# A nanobody against an Empedobacter lipocalin

The target is a lipocalin family protein from Empedobacter.

Target sequence: MLYFQRLHFSHLSSCNNDDDSNTSQSDLLQGTWKIKGEGYVENGKDVSYNLTSCDLKTTLEFTNDKFISEYYEGDEKETCYHSTGKGTWKLDGDKLSTTDQDGDNSVIKVEKLTKNEFIYRYDDGDYAIYVK

Starting nanobody, numbered sequentially along the chain: QVQLQESGGGLVQAGGSLRLSCAASGRTFRIKSMGWYRQAPGKERELVATIARGGSTNYADSVRGRFTIARDNAKNTVYLQMNSLNPEDTAVYYCNAPPNLGLYSNVPDYWGQGTQVTVSS

Predicted structure:
């Protein structure tokens, strides 16, 4: 095991992984995410909305440069409203740019992105939490 | 879902005033902007005024200086104060709220059922 050599190369690898970090962000976003929460900011604090069983069906899928949204909403006692959206995306640092199926462009801020959690935030403080 | 309910419409003499209200209920967290549109007989629906959650307003040229939009975020209610009314203001007035759904593109705006405003000469 060239353990000392590995520590030496590990030092090189861990010190300067800008490309790996950027690639990791785009790779982390790939796949299907389920909504866990949404909310807004009031008095400098996040306030979460109570999601219904309909809301919780909502997913986002990112595959290569495309996304598919399966949006659900409804009251606990109603048939769920459902809509499918499609578009393309680009992640540049913490900015997620999208172009929807109508050609409309949007930019949101990625606040957190790990293998298990994806949080994005609008410029007015509203946010959404997705999980894998 | 969000439900929008207008009130305050009616018959008023030219030069008079009327105040419309629109109360949002249900999942009101999804509302950022609220506004009023109107549709006169034989015409397309047109924007009257909008107000952002933070209070920023926008008005159609035809109502600027005569109409004032305001909102009470605690009550999820938007108001339209209409002064110096003239017969051309006769229309059905609709409350409108676009949804706050960022990455979701295929969700239509929320609309009220409308309230009639009739201005007699």
């Amino acid at each position: 095991m060239l353990y000392f050599q590995r520590l030496h190369f590990s030092h090189l690898s861990s010190c300067n992984n800008d490309d790996d970090s950027n690639t990791s962000q785009s790779d982390l976003l790939q796949g299907t995410w389920k909504i866990k929460g949404e909310g807004y900011v009031e008095n400098g604090k996040d306030v979460s909305y109570n999601l219904t069983s309909c809301d919780l069906k909502t997913t986002l899928e990112f595959t290569n440069d495309k996304f598919i949204s399966e949006y659900y909403e409804g009251d606990e006692k109603e048939t769920c409203y459902h809509s499918t959206g499609k578009g393309t995306w680009k992640l540049d640092g913490d900015k997620l740019s999208t172009t929807d199926q109508d050609g409309d462009n949007s930019v949101i801020k990625v606040e957190k992105l790990t293998k298990n959690e994806f949080i994005y935030r609008y410029d007015d403080g509203d946010y959404a939490i997705y999980v894998k | 879902q969000v439900q929008l309910q207008e009130s305050g419409g009616g018959l008023v003499q030219a030069g008079g005033s009327l105040r419309l209200s629109c109360a949002a209920s249900g999942r009101t967290f999804r509302i950022k902007s609220m506004g009023w549109y109107r549709q006169a007989p034989g015409k397309e629906r047109e924007l009257v005024a909008t107000i952002a959650r933070g209070g920023s307003t926008n008005y159609a040229d035809s109502v600027r200086g005569r109409f004032t939009i305001a909102r009470d975020n605690a009550k999820n209610t938007v108001y339209l104060q209409m002064n110096s009314l003239n017969p051309e203001d006769t229309a059905v007035y609709y409350c409108n709220a676009p949804p706050n759904l960022g990455l979701y593109s295929n969700v239509p705006d929320y609309w009220g059922q409308g309230t009639q405003v009739t201005v007699s000469s």

Every structure and outcome here is a computed prediction about the interface, untested by experiment.

## The middle of CDR3

What does the binder swap L103F do, given that the starting design has no reliable pose to show what L103 touches?

It is predicted to stabilize the complex and becomes the baseline for further swaps. F103 sits against target L60, F62, F67, T98, I108 and Y120, and its backbone hydrogen-bonds to target S69. The larger ring probably fills this hydrophobic pocket better.

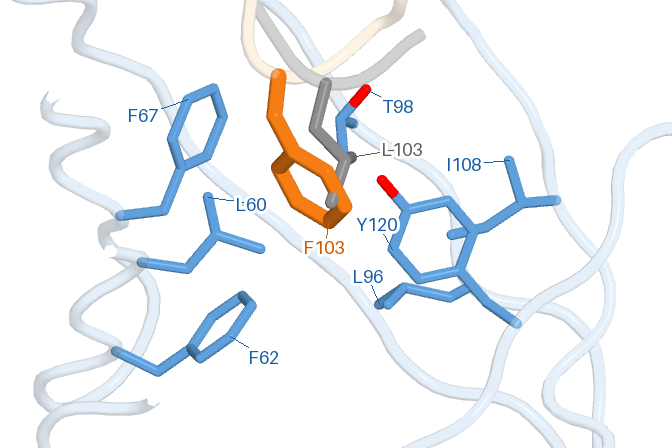
L103F is shown near target L60, F62 and F67, with the old side chain gray, the new one orange and target residues blue. In every panel, a dashed line is a polar contact in that particular model; the text follows the consensus of the predictions, so the two can differ.

With F103 in that pocket and binder S105 hydrogen-bonded to target D100, what follows from F103Y+S105A?

Predicted affinity falls sharply, and no dependable pose remains. Burying a hydroxyl among nonpolar groups may be costly, as may removing serine's hydrogen bond, but this step cannot separate the two.

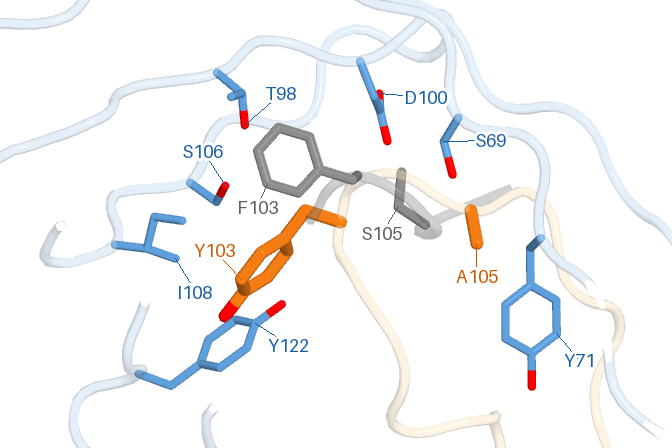
F103Y+S105A is shown with target T98, D100 and I108.

How does F103S alone fare in place of the ring that touches target F62 and F67?

It is expected to reduce affinity greatly. The binder cannot be placed reliably, probably because serine is too small and polar for the pocket.

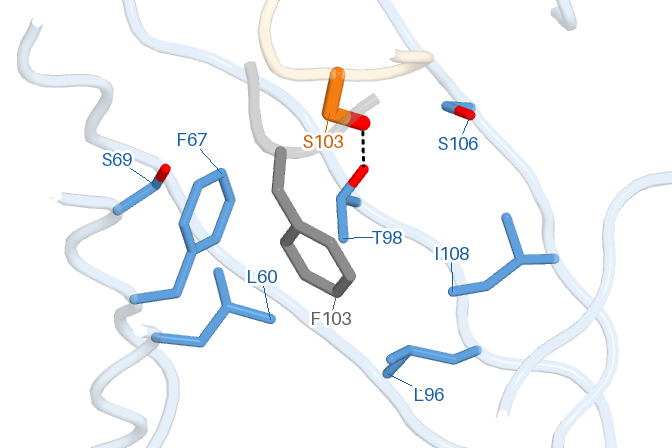
F103S is shown with target L60, F67 and L96.

What about L101F+F103L, where binder L101 only grazes target Y122 and F103 occupies the pocket?

By the model, this design is less likely to bind, and its pose is uncertain. A ring at 101 apparently cannot make up for losing the one at 103.

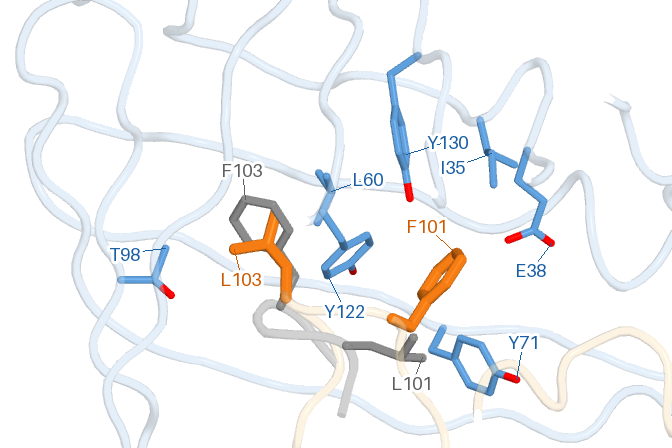
L101F+F103L is shown with target L60, Y71 and Y122.

Binder Y104 lies against target T58, L60, S69 and Y71 and hydrogen-bonds to target Y130. What does Y104F change?

Predicted affinity stays about level, and the swap is not kept. F104 retains the packing, although the bond to Y130 disappears, as does one from binder R30 to target Y71. The ring seems to matter more than its hydroxyl.

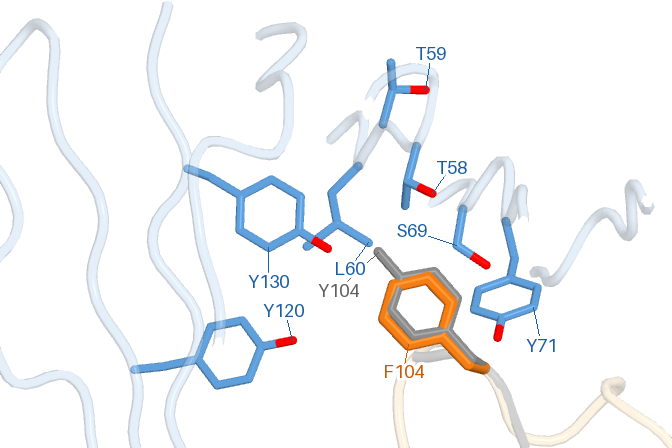
Y104F is shown with target T58, Y71 and Y130.

## CDR1 and CDR3

In CDR1, F29 rests on target E38 and Y49, with a backbone hydrogen bond to the latter. What is the effect of F29H?

Expected affinity hardly moves, and the baseline keeps F29. Histidine merely brushes target Y49, suggesting that the lost contacts contribute little.

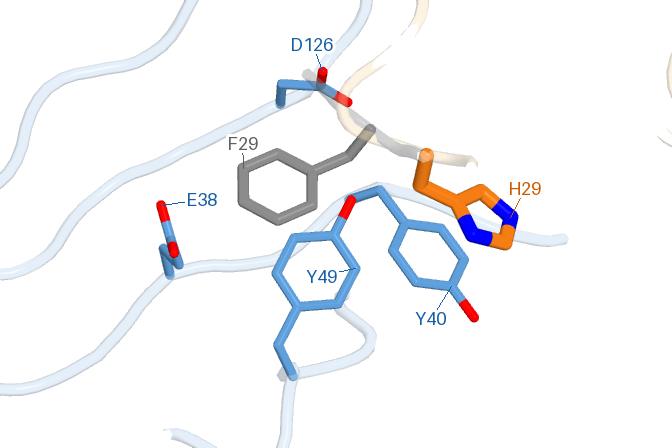
F29H is shown with target E38 and Y49.

Beyond the binder's rings at 103 and 104, N106 hydrogen-bonds to target S83 and the T84 backbone, while V107 touches target Y71. How does F103L+Y104R+N106D+V107G fare?

The combination is predicted to destabilize the complex and yields no trustworthy pose. Losing both rings and the valine probably removes useful packing, though no single swap can be blamed.

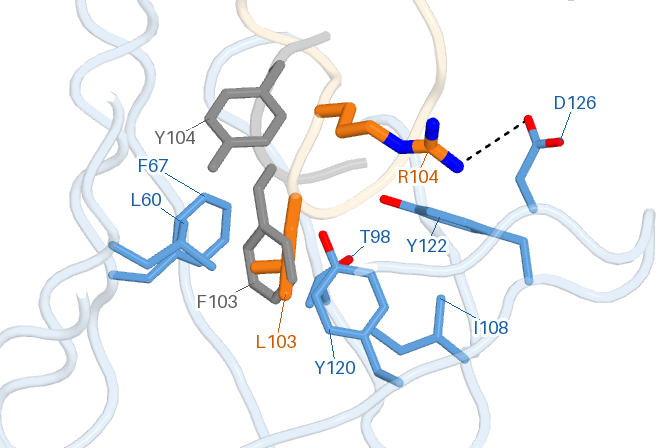
F103L and Y104R are shown with target L60, F67 and Y120.

Binder K32 forms salt bridges with target D124 and D126. What happens when it changes alongside both rings and N106, in K32P+F103L+Y104F+N106D?

Predicted affinity falls, and the pose is again unresolved. Since Y104F alone is neutral, the lost charge and smaller pocket residue are plausible causes.

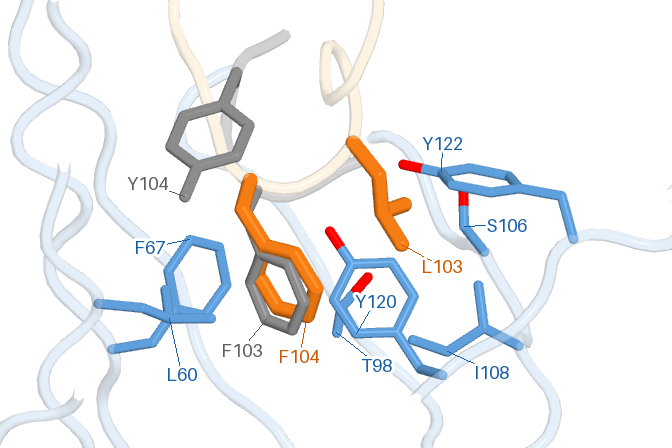
F103L and Y104F are shown with target L60, F67 and I108.

Binder R27 pairs with target E38 and D55. What comes of replacing it, the lightly engaged L101 and the pocket ring through R27G+L101F+F103L?

The model makes binding less likely, so the baseline still carries only L103F. In a shifted pose, G27 skims target G74 and D75, F101 only grazes target Y122, and L103 occupies the pocket without touching target T98. Lost salt bridges and looser packing may both contribute.

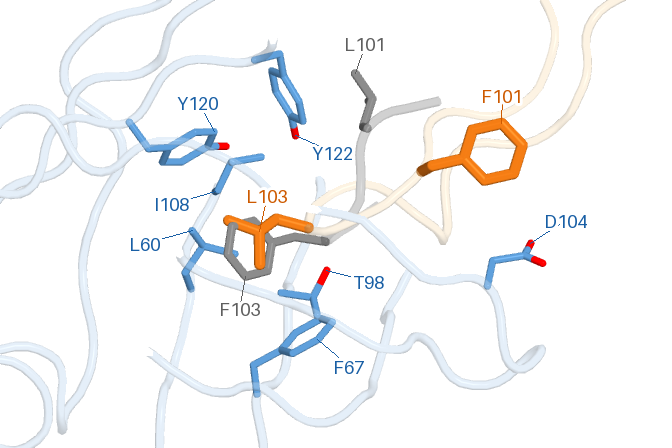
L101F and F103L are shown with target F67, Y120 and Y122.

Binder L101 and G102 lightly touch target Y122, G102 also skims target T98 and S106, and S105 bonds to target D100. What does L101M+G102V+S105T do?

It is expected to enhance affinity, and all three swaps join the baseline. M101 meets target Y71. V102 nestles against target T98, S106, I108 and Y122, with a backbone hydrogen bond to Y122. T105 contacts target F67 and D100 and hydrogen-bonds to target Q101 and the K86 backbone. Together they probably fill spare room around F103, which now also reaches target L96.

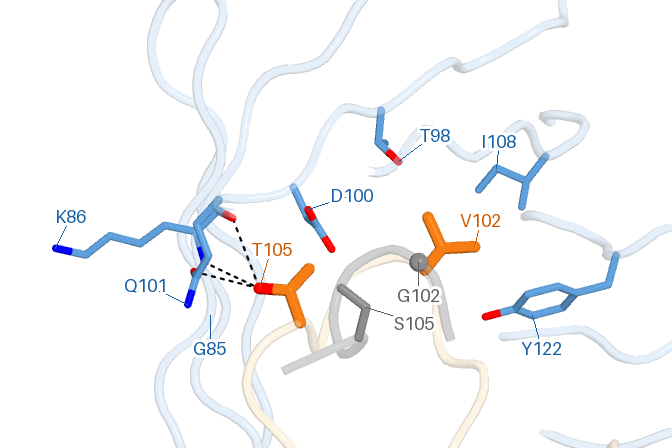
G102V and S105T are shown with target T98, D100, Q101 and Y122.

Binder K32 now rests on target Y122 while pairing with D124 and D126, and M101 touches target Y71. Where does K32N+M101L lead?

Predicted affinity drops, so neither swap is kept. N32 finds no lasting partner, and L101 hardly reaches target Y122. Either the missing salt bridges or the lost methionine packing could be responsible.

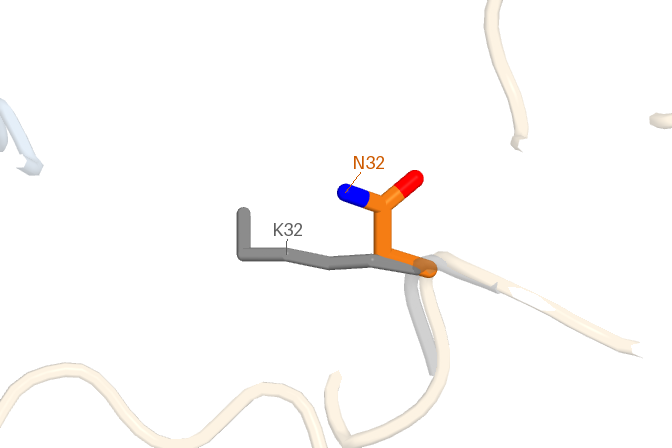
K32N is shown with the old binder laid onto the new pose and no target residue close enough to draw.

## CDR3 and the surrounding loops

Binder P98 and P99 make no steady target contact, while Y104 hydrogen-bonds to target Y130 and N106 to target S83 and T84. What results from P98K+P99K+Y104F+N106D?

Predicted affinity rises greatly, and this becomes the baseline. K98 has no steady partner, but K99 hydrogen-bonds to target Y71 and forms a salt bridge with target E73. F104 lies against target T58, L60, S69, Y71 and Y130. D106 touches target T84 and bonds to target Q101, though close to the like charge of target D102. The new salt bridge is a plausible contributor, but no variant isolates it.

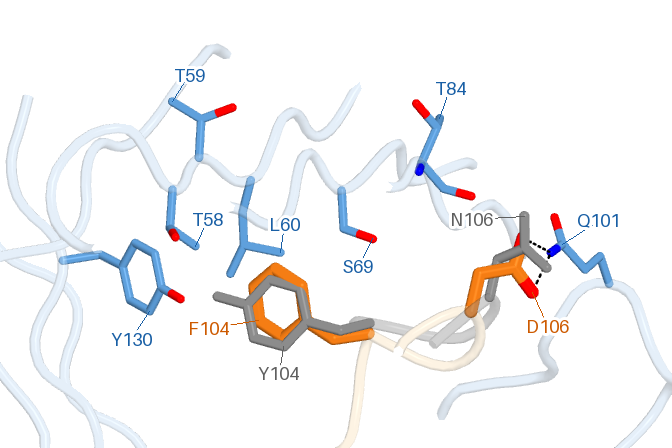
Y104F and N106D are shown with target L60, T84, Q101 and Y130.

Binder R30 now pairs with target D124 and D126, F103 fills the pocket, and Y110 hydrogen-bonds to target E73. How does R30L+F103I+Y110W compare?

It is predicted to destabilize the complex severely and is set aside. The pose shifts, leaving L30 and W110 just brushing target E73. I103 touches target T98, S106, I108 and Y120 but misses L60, F62 and F67. A partly vacant pocket and the loss of arginine's charge may explain the decline.

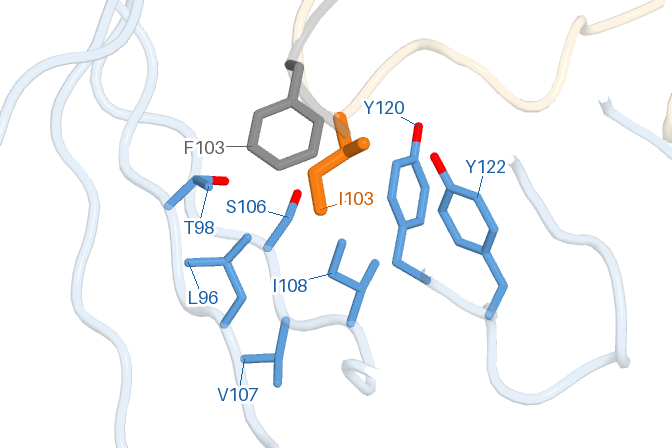
F103I is shown with target T98, S106, I108 and Y120.

Binder R27 pairs with target E38 and hydrogen-bonds to target T58 and the Y72 backbone, while F104 covers the patch around target L60. What does R27Y+F104E bring?

Binding becomes far less likely by the model, and the baseline stands. Y27 moves to target G74 and D75, E104 retains only target Y71, and F103 loses its backbone bond to target S69. Tyrosine cannot replace the salt bridge, and glutamate probably suits the ring's site poorly.

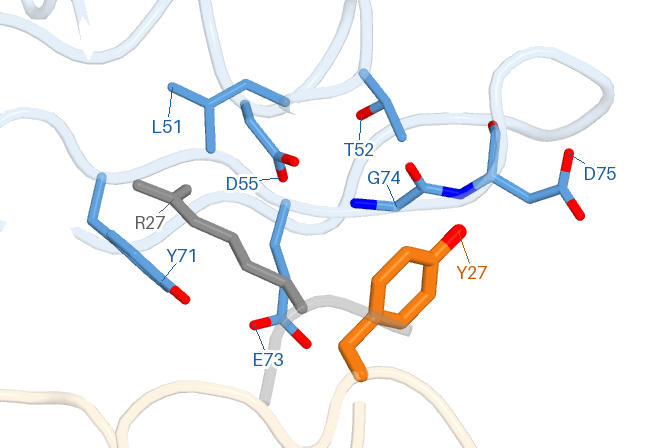
R27Y is shown with target D55, G74 and D75.

## CDR2 and CDR3

In CDR2, R53 forms salt bridges with target D124 and D126. What happens with R53S+K99P+F103L+F104Y, which also changes the lysine paired with target E73 and both central rings?

Predicted affinity falls steeply, and the set is dropped. S53 and P99 have no lasting contacts, L103 keeps most pocket neighbors but loses target L96, and Y104 regains its bond to target Y130. Lost charge pairs and reduced pocket filling may add up.

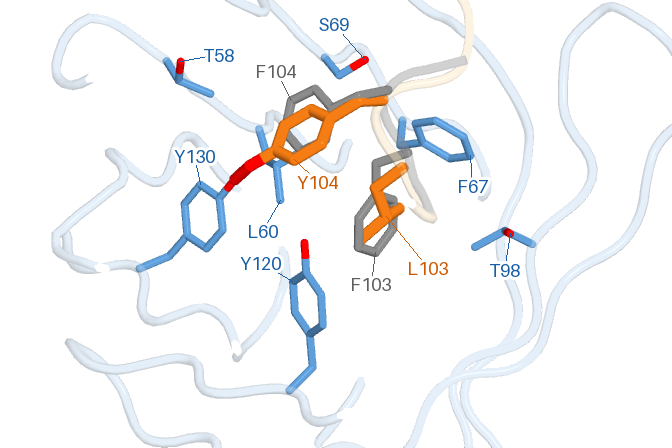
F103L and F104Y are shown with target L60, F67 and Y130.

What about R53S+N100D, given that R53 pairs with those two target aspartates and binder N100 only skims target Y122?

This pair is expected to enhance affinity and is kept. S53 has no steady contact, and binder D100 still only skims Y122. Elsewhere, binder K32 gains a salt bridge to target D126, while binder Q1 and R27 gain packing against target Y81 and E73, respectively. R53 appears dispensable here, but the contacts do not clearly explain the gain.

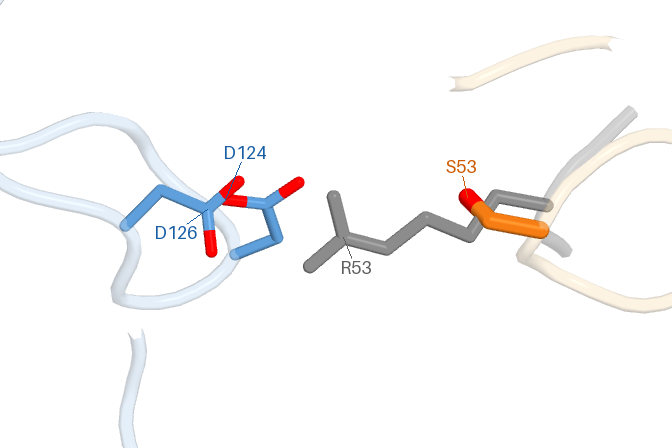
R53S is shown with target D124 and D126.

## The whole interface

The best design carries R53S+P98K+P99K+N100D+L101M+G102V+L103F+Y104F+S105T+N106D. It has a confidently modelled interface and is predicted to be far more likely to bind than the start.

Final sequence: QVQLQESGGGLVQAGGSLRLSCAASGRTFRIKSMGWYRQAPGKERELVATIASGGSTNYADSVRGRFTIARDNAKNTVYLQMNSLNPEDTAVYYCNAKKDMVFFTDVPDYWGQGTQVTVSS

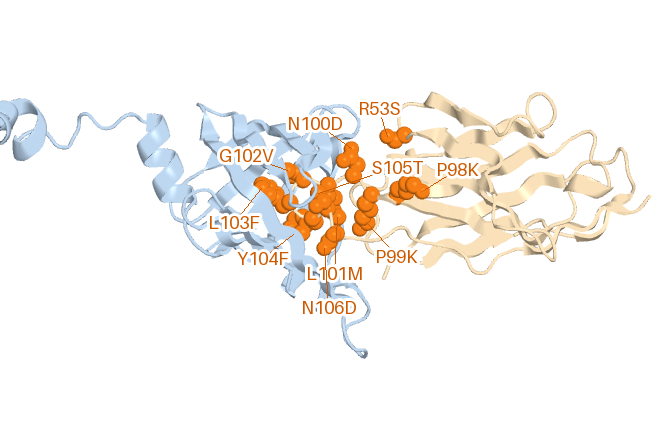
The final complex is shown with the target pale blue, the binder pale orange and side chains that differ from the start as orange spheres.

The predictions favor a hydrophobic CDR3 center, above all phenylalanine at binder position 103, in the pocket lined by target L60, F62, F67 and Y120. Either phenylalanine or tyrosine serves at 104. Binder M101, V102 and T105 are favored as a group, adding packing and hydrogen bonds.

Around this center, the favored designs place positive side chains by target acids: binder R27 by E38, R30 and K32 by D124 and D126, and K99 by E73. Support for these comes only from combined swaps, while binder positions 29 and 53 appear more tolerant.

The predictions argue against leucine or serine at 103. Less directly, they also disfavor tyrosine or isoleucine there, a charged side chain at 104, and removing the positive charges of CDR1.